The surface that this minibinder covers on YciE, an archaeal ferritin-like metal-binding protein, is helical and rich in acidic residues, with small and medium-sized hydrophobic side chains lying among them. All structures and outcomes here come from computational prediction, and none has been measured.

Target sequence: MTTTTPTDLFERELQKLYHAELEILDLHADLAEAAASDEVEALFTDHEADTVEQIHRIERIFDELGEKPQASGSPVMEGILAEKDQIVSTNAPPELRDLDVLSTGMMNERFEITVLDRLLLVAADLDVTDEITTELAANRQEAKAALTEMKAIVERRRLE

Starting binder: MARLSFPLSPDDIRFVADGLSWRLRHEGIDPADLTDEDRASAARFVLRFFRVRGRRRGNPEVAAMTPDEAEAALEIIIEVLLRRQ

A model of the two together, with the target as the first chain:
């Protein structure tokens, strides 16, 4: 496995993003189920639904590149999934449960934003189509919006 | 067997079917051979996704979909997935 060009880096990060979004479909469902409050449950249910369109966008990007969609896992995503598994198996008071669920969701959104930032950075150096950059930007905006919403809930629920 | 008293739009059906297809494929589950437990899990998925679509499209009947209605909707979604095979 070799990353020798900006194109190699772009494809590697795109495959990492694709894998992450496929896993996130289950992650958001699990976090919604684990949530203690209706507000937090609804947040993750909405973002689970957003993930379907995010996957569609990534598949369109592969199509624009003339490539078959490919997923390549990452240790960061594996760690986020392990964090979720720990939360699901732990009994906690409702307020602490919601904070754990939100924290895991925020880790995930920051991971997505980081990968998308790298993709957009590299795309600026490549002669990619406007469609590719538009699709990446849409996914990034949705991840940013989700992170902002989660942060707002955490700020309202800070422990004393 | 519950029956839907309202139509599901083709776009919403495609949206939910794509999501369920990806989830089943990721878990290695064949839509032609769902266990009872697989069906229950899929019905919960279908319920969540149609409710979100209903809220976003301003369709109160879909936004308020019940678990029994989701079971009926699941059969529609499974038929779509089987035709894709």
């Amino acid at each position: 496995m070799t990353t020798t060009t900006p194109t190699d880096l772009f494809e590697r990060e795109l495959q990492k993003l694709y894998h992450a979004e496929l896993e996130i479909l289950d992650l958001h469902a699990d976090l919604a189920e684990a949530a203690a409050s209706d507000e937090v449950e609804a947040l993750f249910t909405d973002h689970e639904a957003d993930t379907v369109e995010q996957i569609h966008r990534i598949e369109r990007i592969f199509d624009e590149l003339g490539e078959k969609p490919q997923a390549s896992g990452s240790p960061v995503m594996e760690g986020i999934l392990a964090e979720k598994d720990q939360i699901v198996s732990t009994n906690a008071p409702p307020e602490l449960r919601d904070l754990d669920v939100l924290s895991t969701g925020m880790m995930n959104e920051r991971f997505e934003i980081t990968v998308l930032d790298r993709l957009l950075l590299v795309a600026a150096d490549l002669d990619v189509t406007d469609e590719i950059t538009t699709e990446l930007a849409a996914n990034r905006q949705e991840a940013k919006a989700a992170l902002t919403e989660m942060k707002a809930i955490v700020e309202r629920r800070r422990l004393e | 067997m519950a029956r839907l008293s309202f139509p599901l739009s083709p776009d919403d059906i495609r949206f939910v079917a794509d999501g369920l297809s990806w989830r089943l494929r990721h878990e290695g589950i064949d839509p032609a051979d769902l266990t009872d437990e697989d069906r229950a899990s899929a019905a919960r998925f279908v319920l969540r996704f149609f409710r979100v679509r209903g809220r976003r499209r301003g369709n109160p009947e879909v936004a308020a979909m019940t678990p029994d209605e989701a079971e009926a909707a699941l059969e529609i979604i499974i038929e779509v997935l089987l035709r894709r095979q």

From the binder's first helix, Phe15 rests on target Ala49 and Val52, while Trp22 spans target Leu22, Val52, Ile55, His56 and Glu59. Binder Asp18, Arg23 and His26 make polar contacts with target His56, Asp26 and Glu23, respectively. The second helix lays Phe49 and Val52 around target Ala49, and its Arg48, Arg55 and Arg56 pair with target Glu48, Asp46 and Asp50. Each trial is compared with the parent sequence, the best design up to that point.

The first trial, E27F/R56E, is predicted to bind more weakly. It removes an unfavorable approach between binder Glu27 and target Asp26, but also replaces binder Arg56, which pairs with target Asp50 and hydrogen-bonds to the backbone of Asp46. Charge reversal is a plausible cause, although the variant cannot be placed reliably and the mutations are not tested separately.

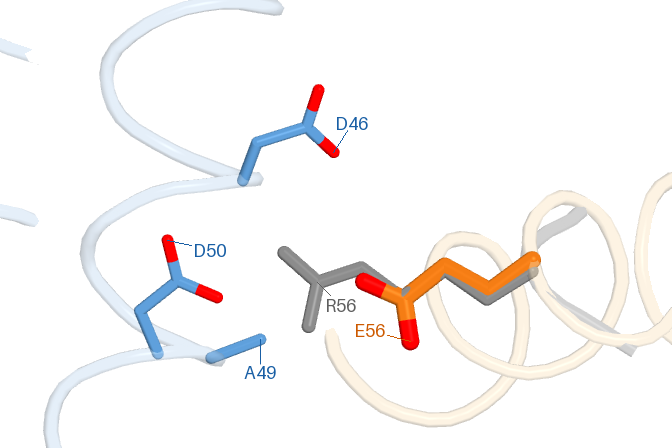
R56E, overlaid on the parent's pose, with the old side chain gray, the new one orange and target Asp46, Ala49 and Asp50 blue. Throughout, dashed lines are the polar contacts of just the one model drawn; the text goes by what most predictions agree on, which may be fewer bonds.

F45S/R48K also weakens predicted binding. In the parent sequence, Phe45 only grazes target Glu48, while Arg48 forms a salt bridge with it and leans on target Thr45. Lysine preserves the charge, so the loss may reflect the missing guanidinium group, the missing ring or both. The variant's position on the target is too uncertain to say more.

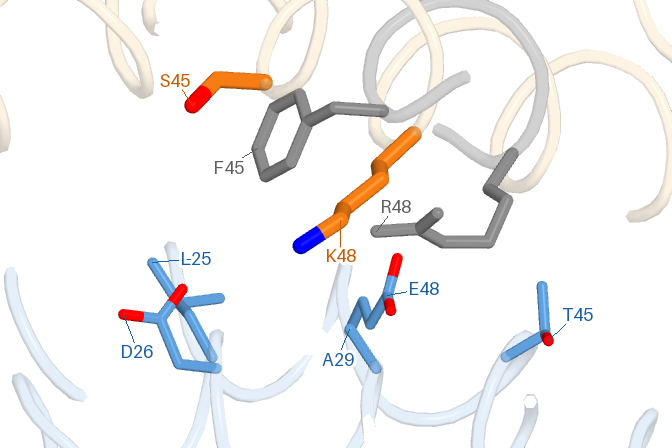
F45S/R48K, with target Leu25, Asp26, Ala29, Thr45 and Glu48.

With W22F, the design is predicted to bind far more tightly, and it becomes the parent sequence. Phenylalanine keeps the contacts with target Ile55, His56 and Glu59 while giving up Leu22 and Val52. Nearby, binder Arg25 gains a salt bridge to target Glu59 and binder His26 settles against target Leu22, although binder Arg48 leaves target Thr45. The smaller ring may let its neighbors seat better than the bulky indole allows.

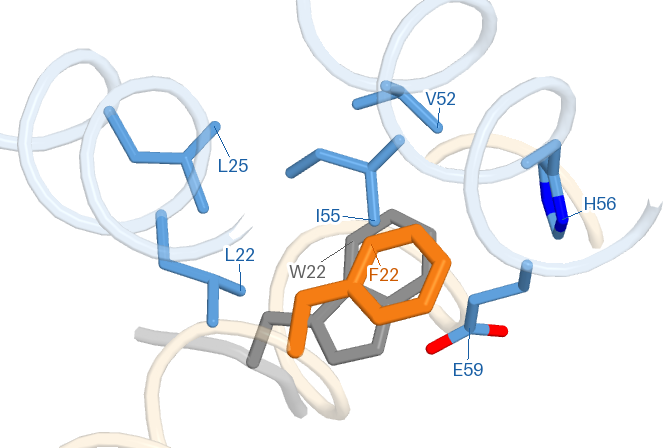
W22F among target Leu22, Val52, Ile55, His56 and Glu59.

F22H, at the same position, is predicted to bind far more weakly. Histidine abandons target Ile55, His56 and Glu59 for Leu22 and Leu25, hydrogen-bonding to the Leu22 backbone. Binder Arg25 loses its salt bridge, and binder His26 no longer lies against target Glu23. A polar ring apparently favors a different arrangement, whose hydrogen bond does not repay the lost contacts.

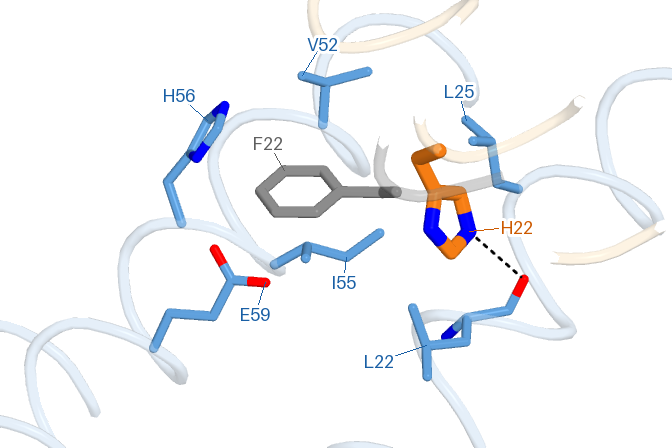
F22H, with target Leu22, Leu25, Ile55, His56 and Glu59.

D38Q/F49M brings a large gain in predicted binding, and both mutations join W22F in the parent sequence. Binder position 38 has no lasting contact with the target before or after. Methionine at 49 retains target Glu48 and Ala49 but releases Val52, while binder Phe45 and Arg48 now rest on target Glu48 and Thr45, respectively. A flexible chain in place of a rigid ring may help the second helix fit, although a contribution from Gln38 cannot be excluded.

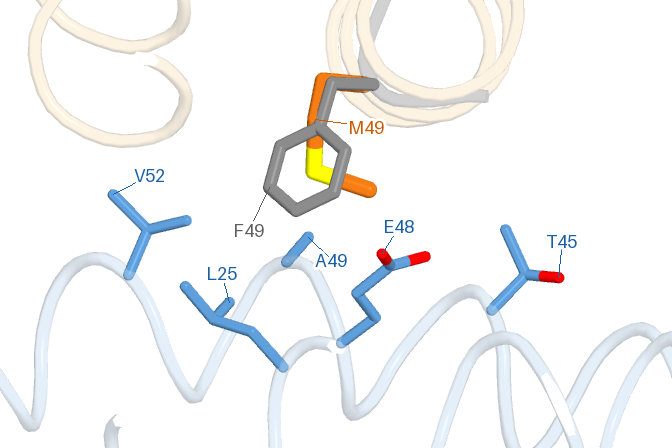
F49M beside target Thr45, Glu48, Ala49 and Val52.

The F22S/R56E variant is predicted to bind much more weakly. Binder Phe22 now covers target Val52, Ile55, His56 and Glu59, whereas serine reaches only Ile55, and binder Asp18 loses its hydrogen bond to His56. At binder position 56, glutamate gives up arginine's contacts and brings a negative charge close to target Asp50. Lost packing and repulsion could both contribute.

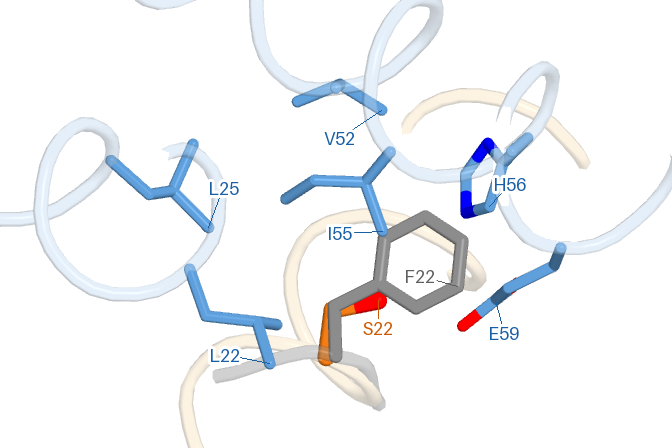
F22S facing target Val52, Ile55, His56 and Glu59.

Weaker binding is predicted for R48D. Aspartate still touches target Thr45 but cannot form arginine's salt bridge with target Glu48. A new pairing between binder Arg44 and target Glu41 appears insufficient to offset a charge reversal on so acidic a surface.

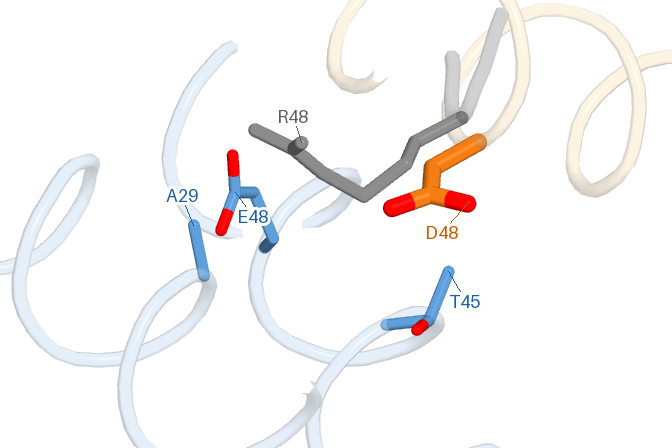
R48D near target Ala29, Thr45 and Glu48.

S21G/L74A leaves predicted binding about the same, and the parent sequence is retained. Neither binder position engages the target consistently, with either the old or the new side chain, which fits the neutral result.

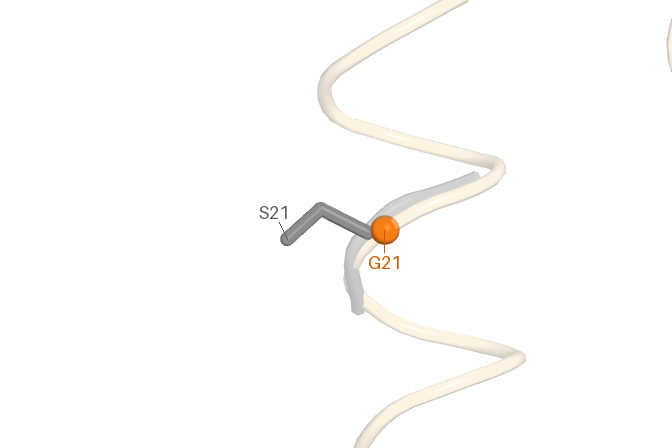
S21G, with no target residue near enough to be drawn.

The V52A variant is predicted to bind more weakly. The binder's valine sits against target Thr45 and Ala49, whereas alanine only brushes these and Asp46. Binder Arg56 also loses its hydrogen bond to the target backbone, suggesting that valine both fills space and supports the neighboring polar contact.

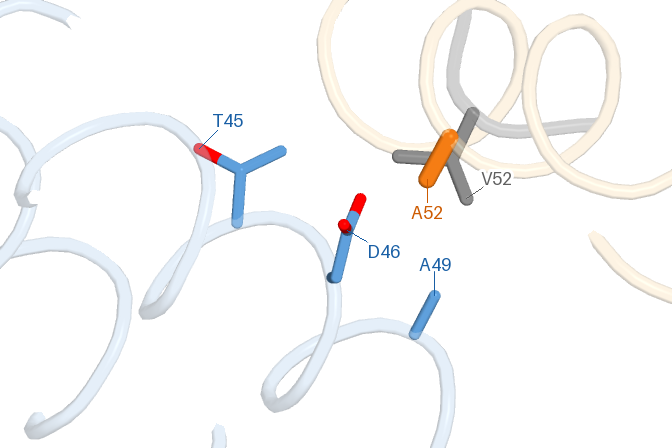
V52A opposite target Thr45, Asp46 and Ala49.

F15Y/E27Q is predicted to bind about as tightly as the parent sequence and is not carried forward. Tyrosine keeps phenylalanine's contact with target Val52, shifts its other packing from Ala49 to Glu53, and hydrogen-bonds to the backbone of Ala49 and Glu53. Binder Gln27 replaces the repulsion with target Asp26 by a hydrogen bond. These attractive-looking contacts yield no net gain, perhaps because polar groups must shed water to make them.

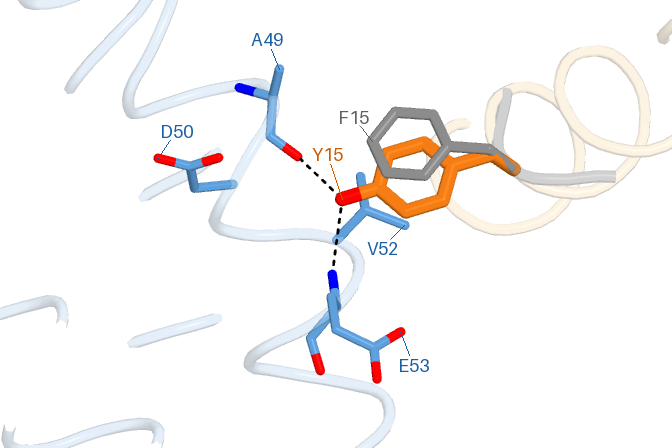
F15Y with target Ala49, Asp50, Val52 and Glu53.

L47R makes no appreciable difference to predicted binding and is set aside. Neither leucine nor arginine holds a contact with the target here, so extra positive charge without a partner seems to offer little.

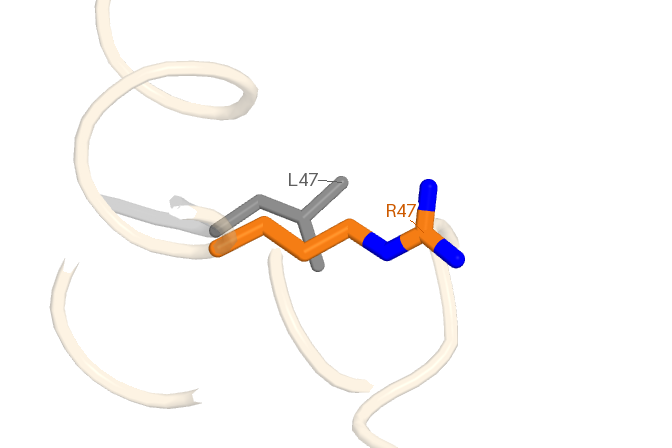
L47R, with no target residue within drawing range.

Predicted binding is likewise essentially unchanged by R55Y, and the parent sequence stands. Arginine's salt bridge with target Asp46 disappears, and tyrosine finds no stable contact in its place. This particular ion pair therefore appears dispensable.

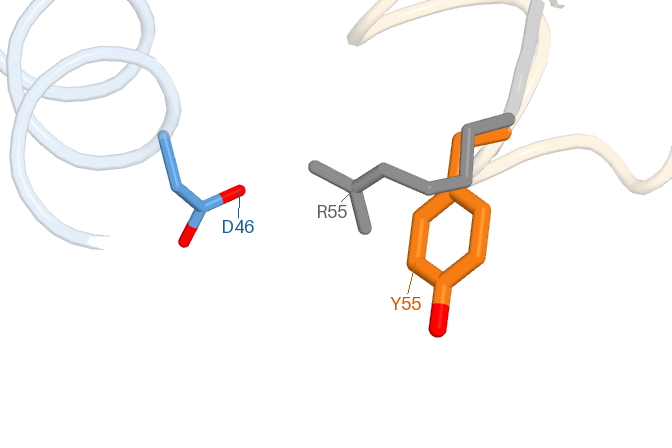
R55Y and target Asp46.

F22R is predicted to bind more weakly. Arginine still lies along target Ile55, His56 and Glu59, adding a hydrogen bond to His56 and a salt bridge to Glu59, but it loses target Val52. Taken with the tryptophan and histidine results, this suggests that the site prefers a compact nonpolar ring to additional polar bonds.

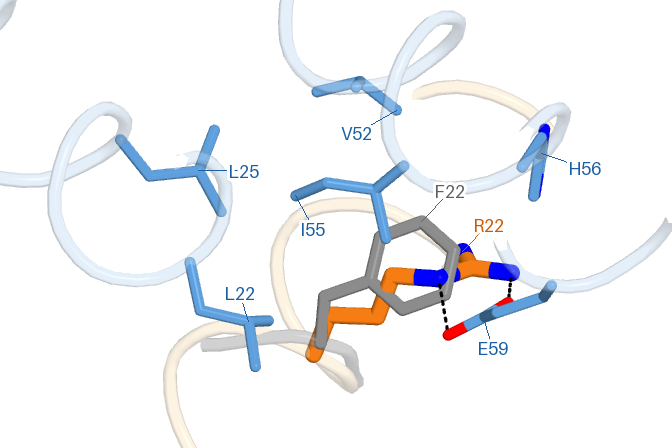
F22R among target Val52, Ile55, His56 and Glu59.

For V52L, the prediction is much weaker binding. Leucine contacts target Asp46 instead of Thr45 and Ala49, and binder Arg55 and Arg56 both lose their bonds to that aspartate. The longer side chain probably fits valine's space poorly and disturbs its neighbors.

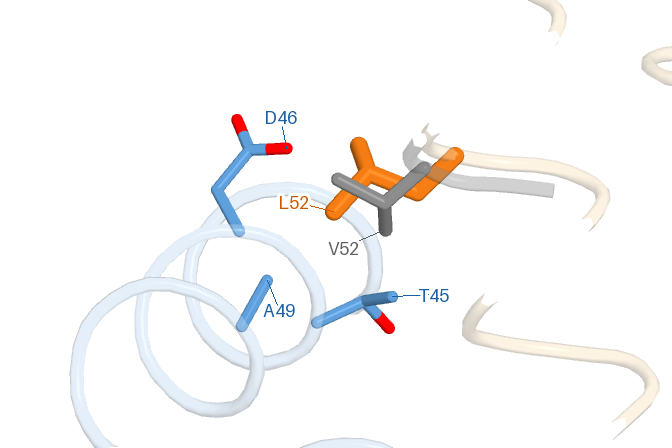
V52L beside target Thr45, Asp46 and Ala49.

With V52N, too, the design is predicted to bind more weakly. Asparagine keeps target Ala49 and hydrogen-bonds to Asp46, but loses Thr45. It is close to valine in size, so shape and nonpolar character seem to matter as well as volume.

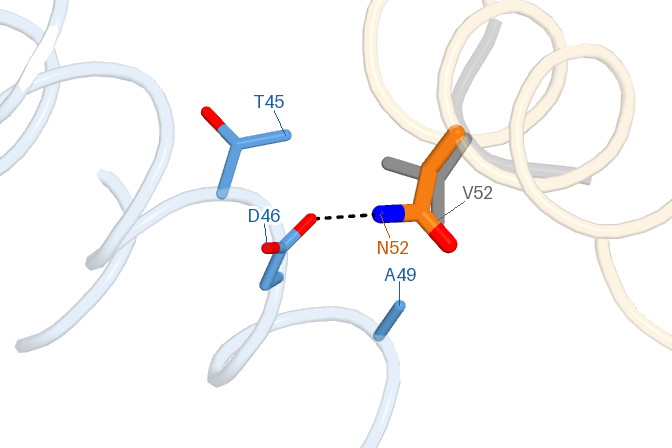
V52N with target Thr45, Asp46 and Ala49.

R25M is predicted to bind about equally well and is not adopted. The salt bridge to target Glu59 gives way to a nonpolar contact with target Leu22. Either the two are of similar value or neither contributes much.

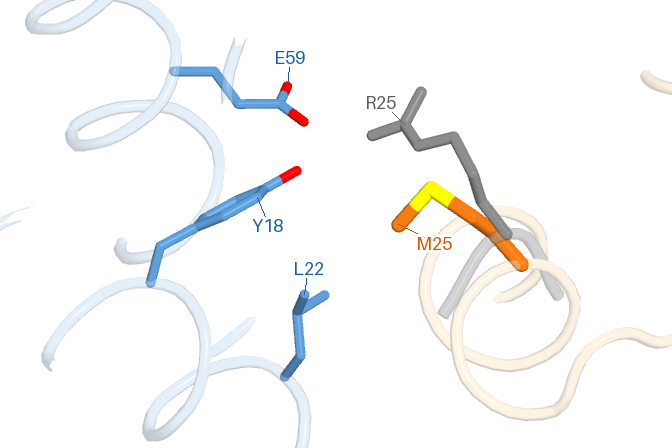
R25M near target Tyr18, Leu22 and Glu59.

The R48E variant is predicted to bind far more weakly. Contact with target Thr45 persists, but the salt bridge to target Glu48 is lost and the new carboxylate approaches target Glu41. Glutamate's longer reach toward that like charge may explain why it fares worse than aspartate.

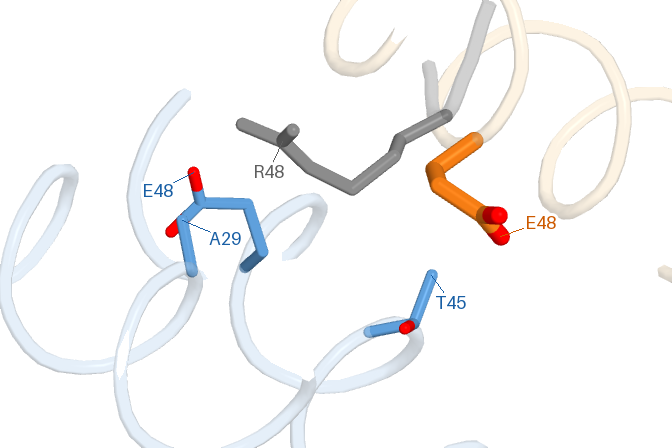
R48E with target Ala29, Thr45 and Glu48.

The best design overall is W22F/D38Q/F49M, which has a confidently modelled interface and is predicted to bind far more tightly than the starting binder.

Final binder: MARLSFPLSPDDIRFVADGLSFRLRHEGIDPADLTDEQRASAARFVLRMFRVRGRRRGNPEVAAMTPDEAEAALEIIIEVLLRRQ

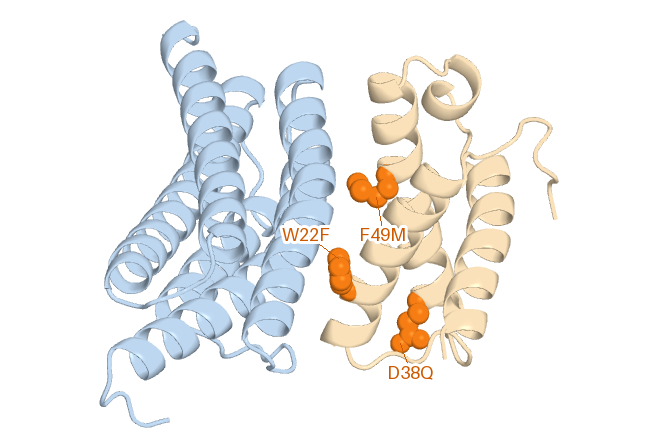
The final complex, with the target pale blue, the binder pale orange and the side chains changed by W22F/D38Q/F49M as orange spheres.

On this target, the predictions favor closely sized nonpolar side chains flanked by well-placed positive charges. Binder position 22 does best with phenylalanine over target Val52, Ile55, His56 and Glu59, and less well with tryptophan, histidine or arginine. Binder position 52 favors valine against target Thr45 and Ala49 over the smaller, longer and polar alternatives tried. Methionine at binder position 49 suits target Glu48 and Ala49, though its benefit is seen only together with Gln38.

Among the binder's charges, the predictions most clearly support Arg48 opposite target Glu48 and disfavor an acid there. Keeping Arg56 opposite target Asp50 also looks prudent, on the less direct evidence of double mutations. Binder positions 25 and 55 tolerate the loss of their salt bridges, and extra hydrogen bonds from positions 15 and 27 bring no predicted gain together. The changes to avoid are those that turn a carboxylate toward the acidic patch under the second helix or trade the fit at positions 22 and 52 for a new polar bond.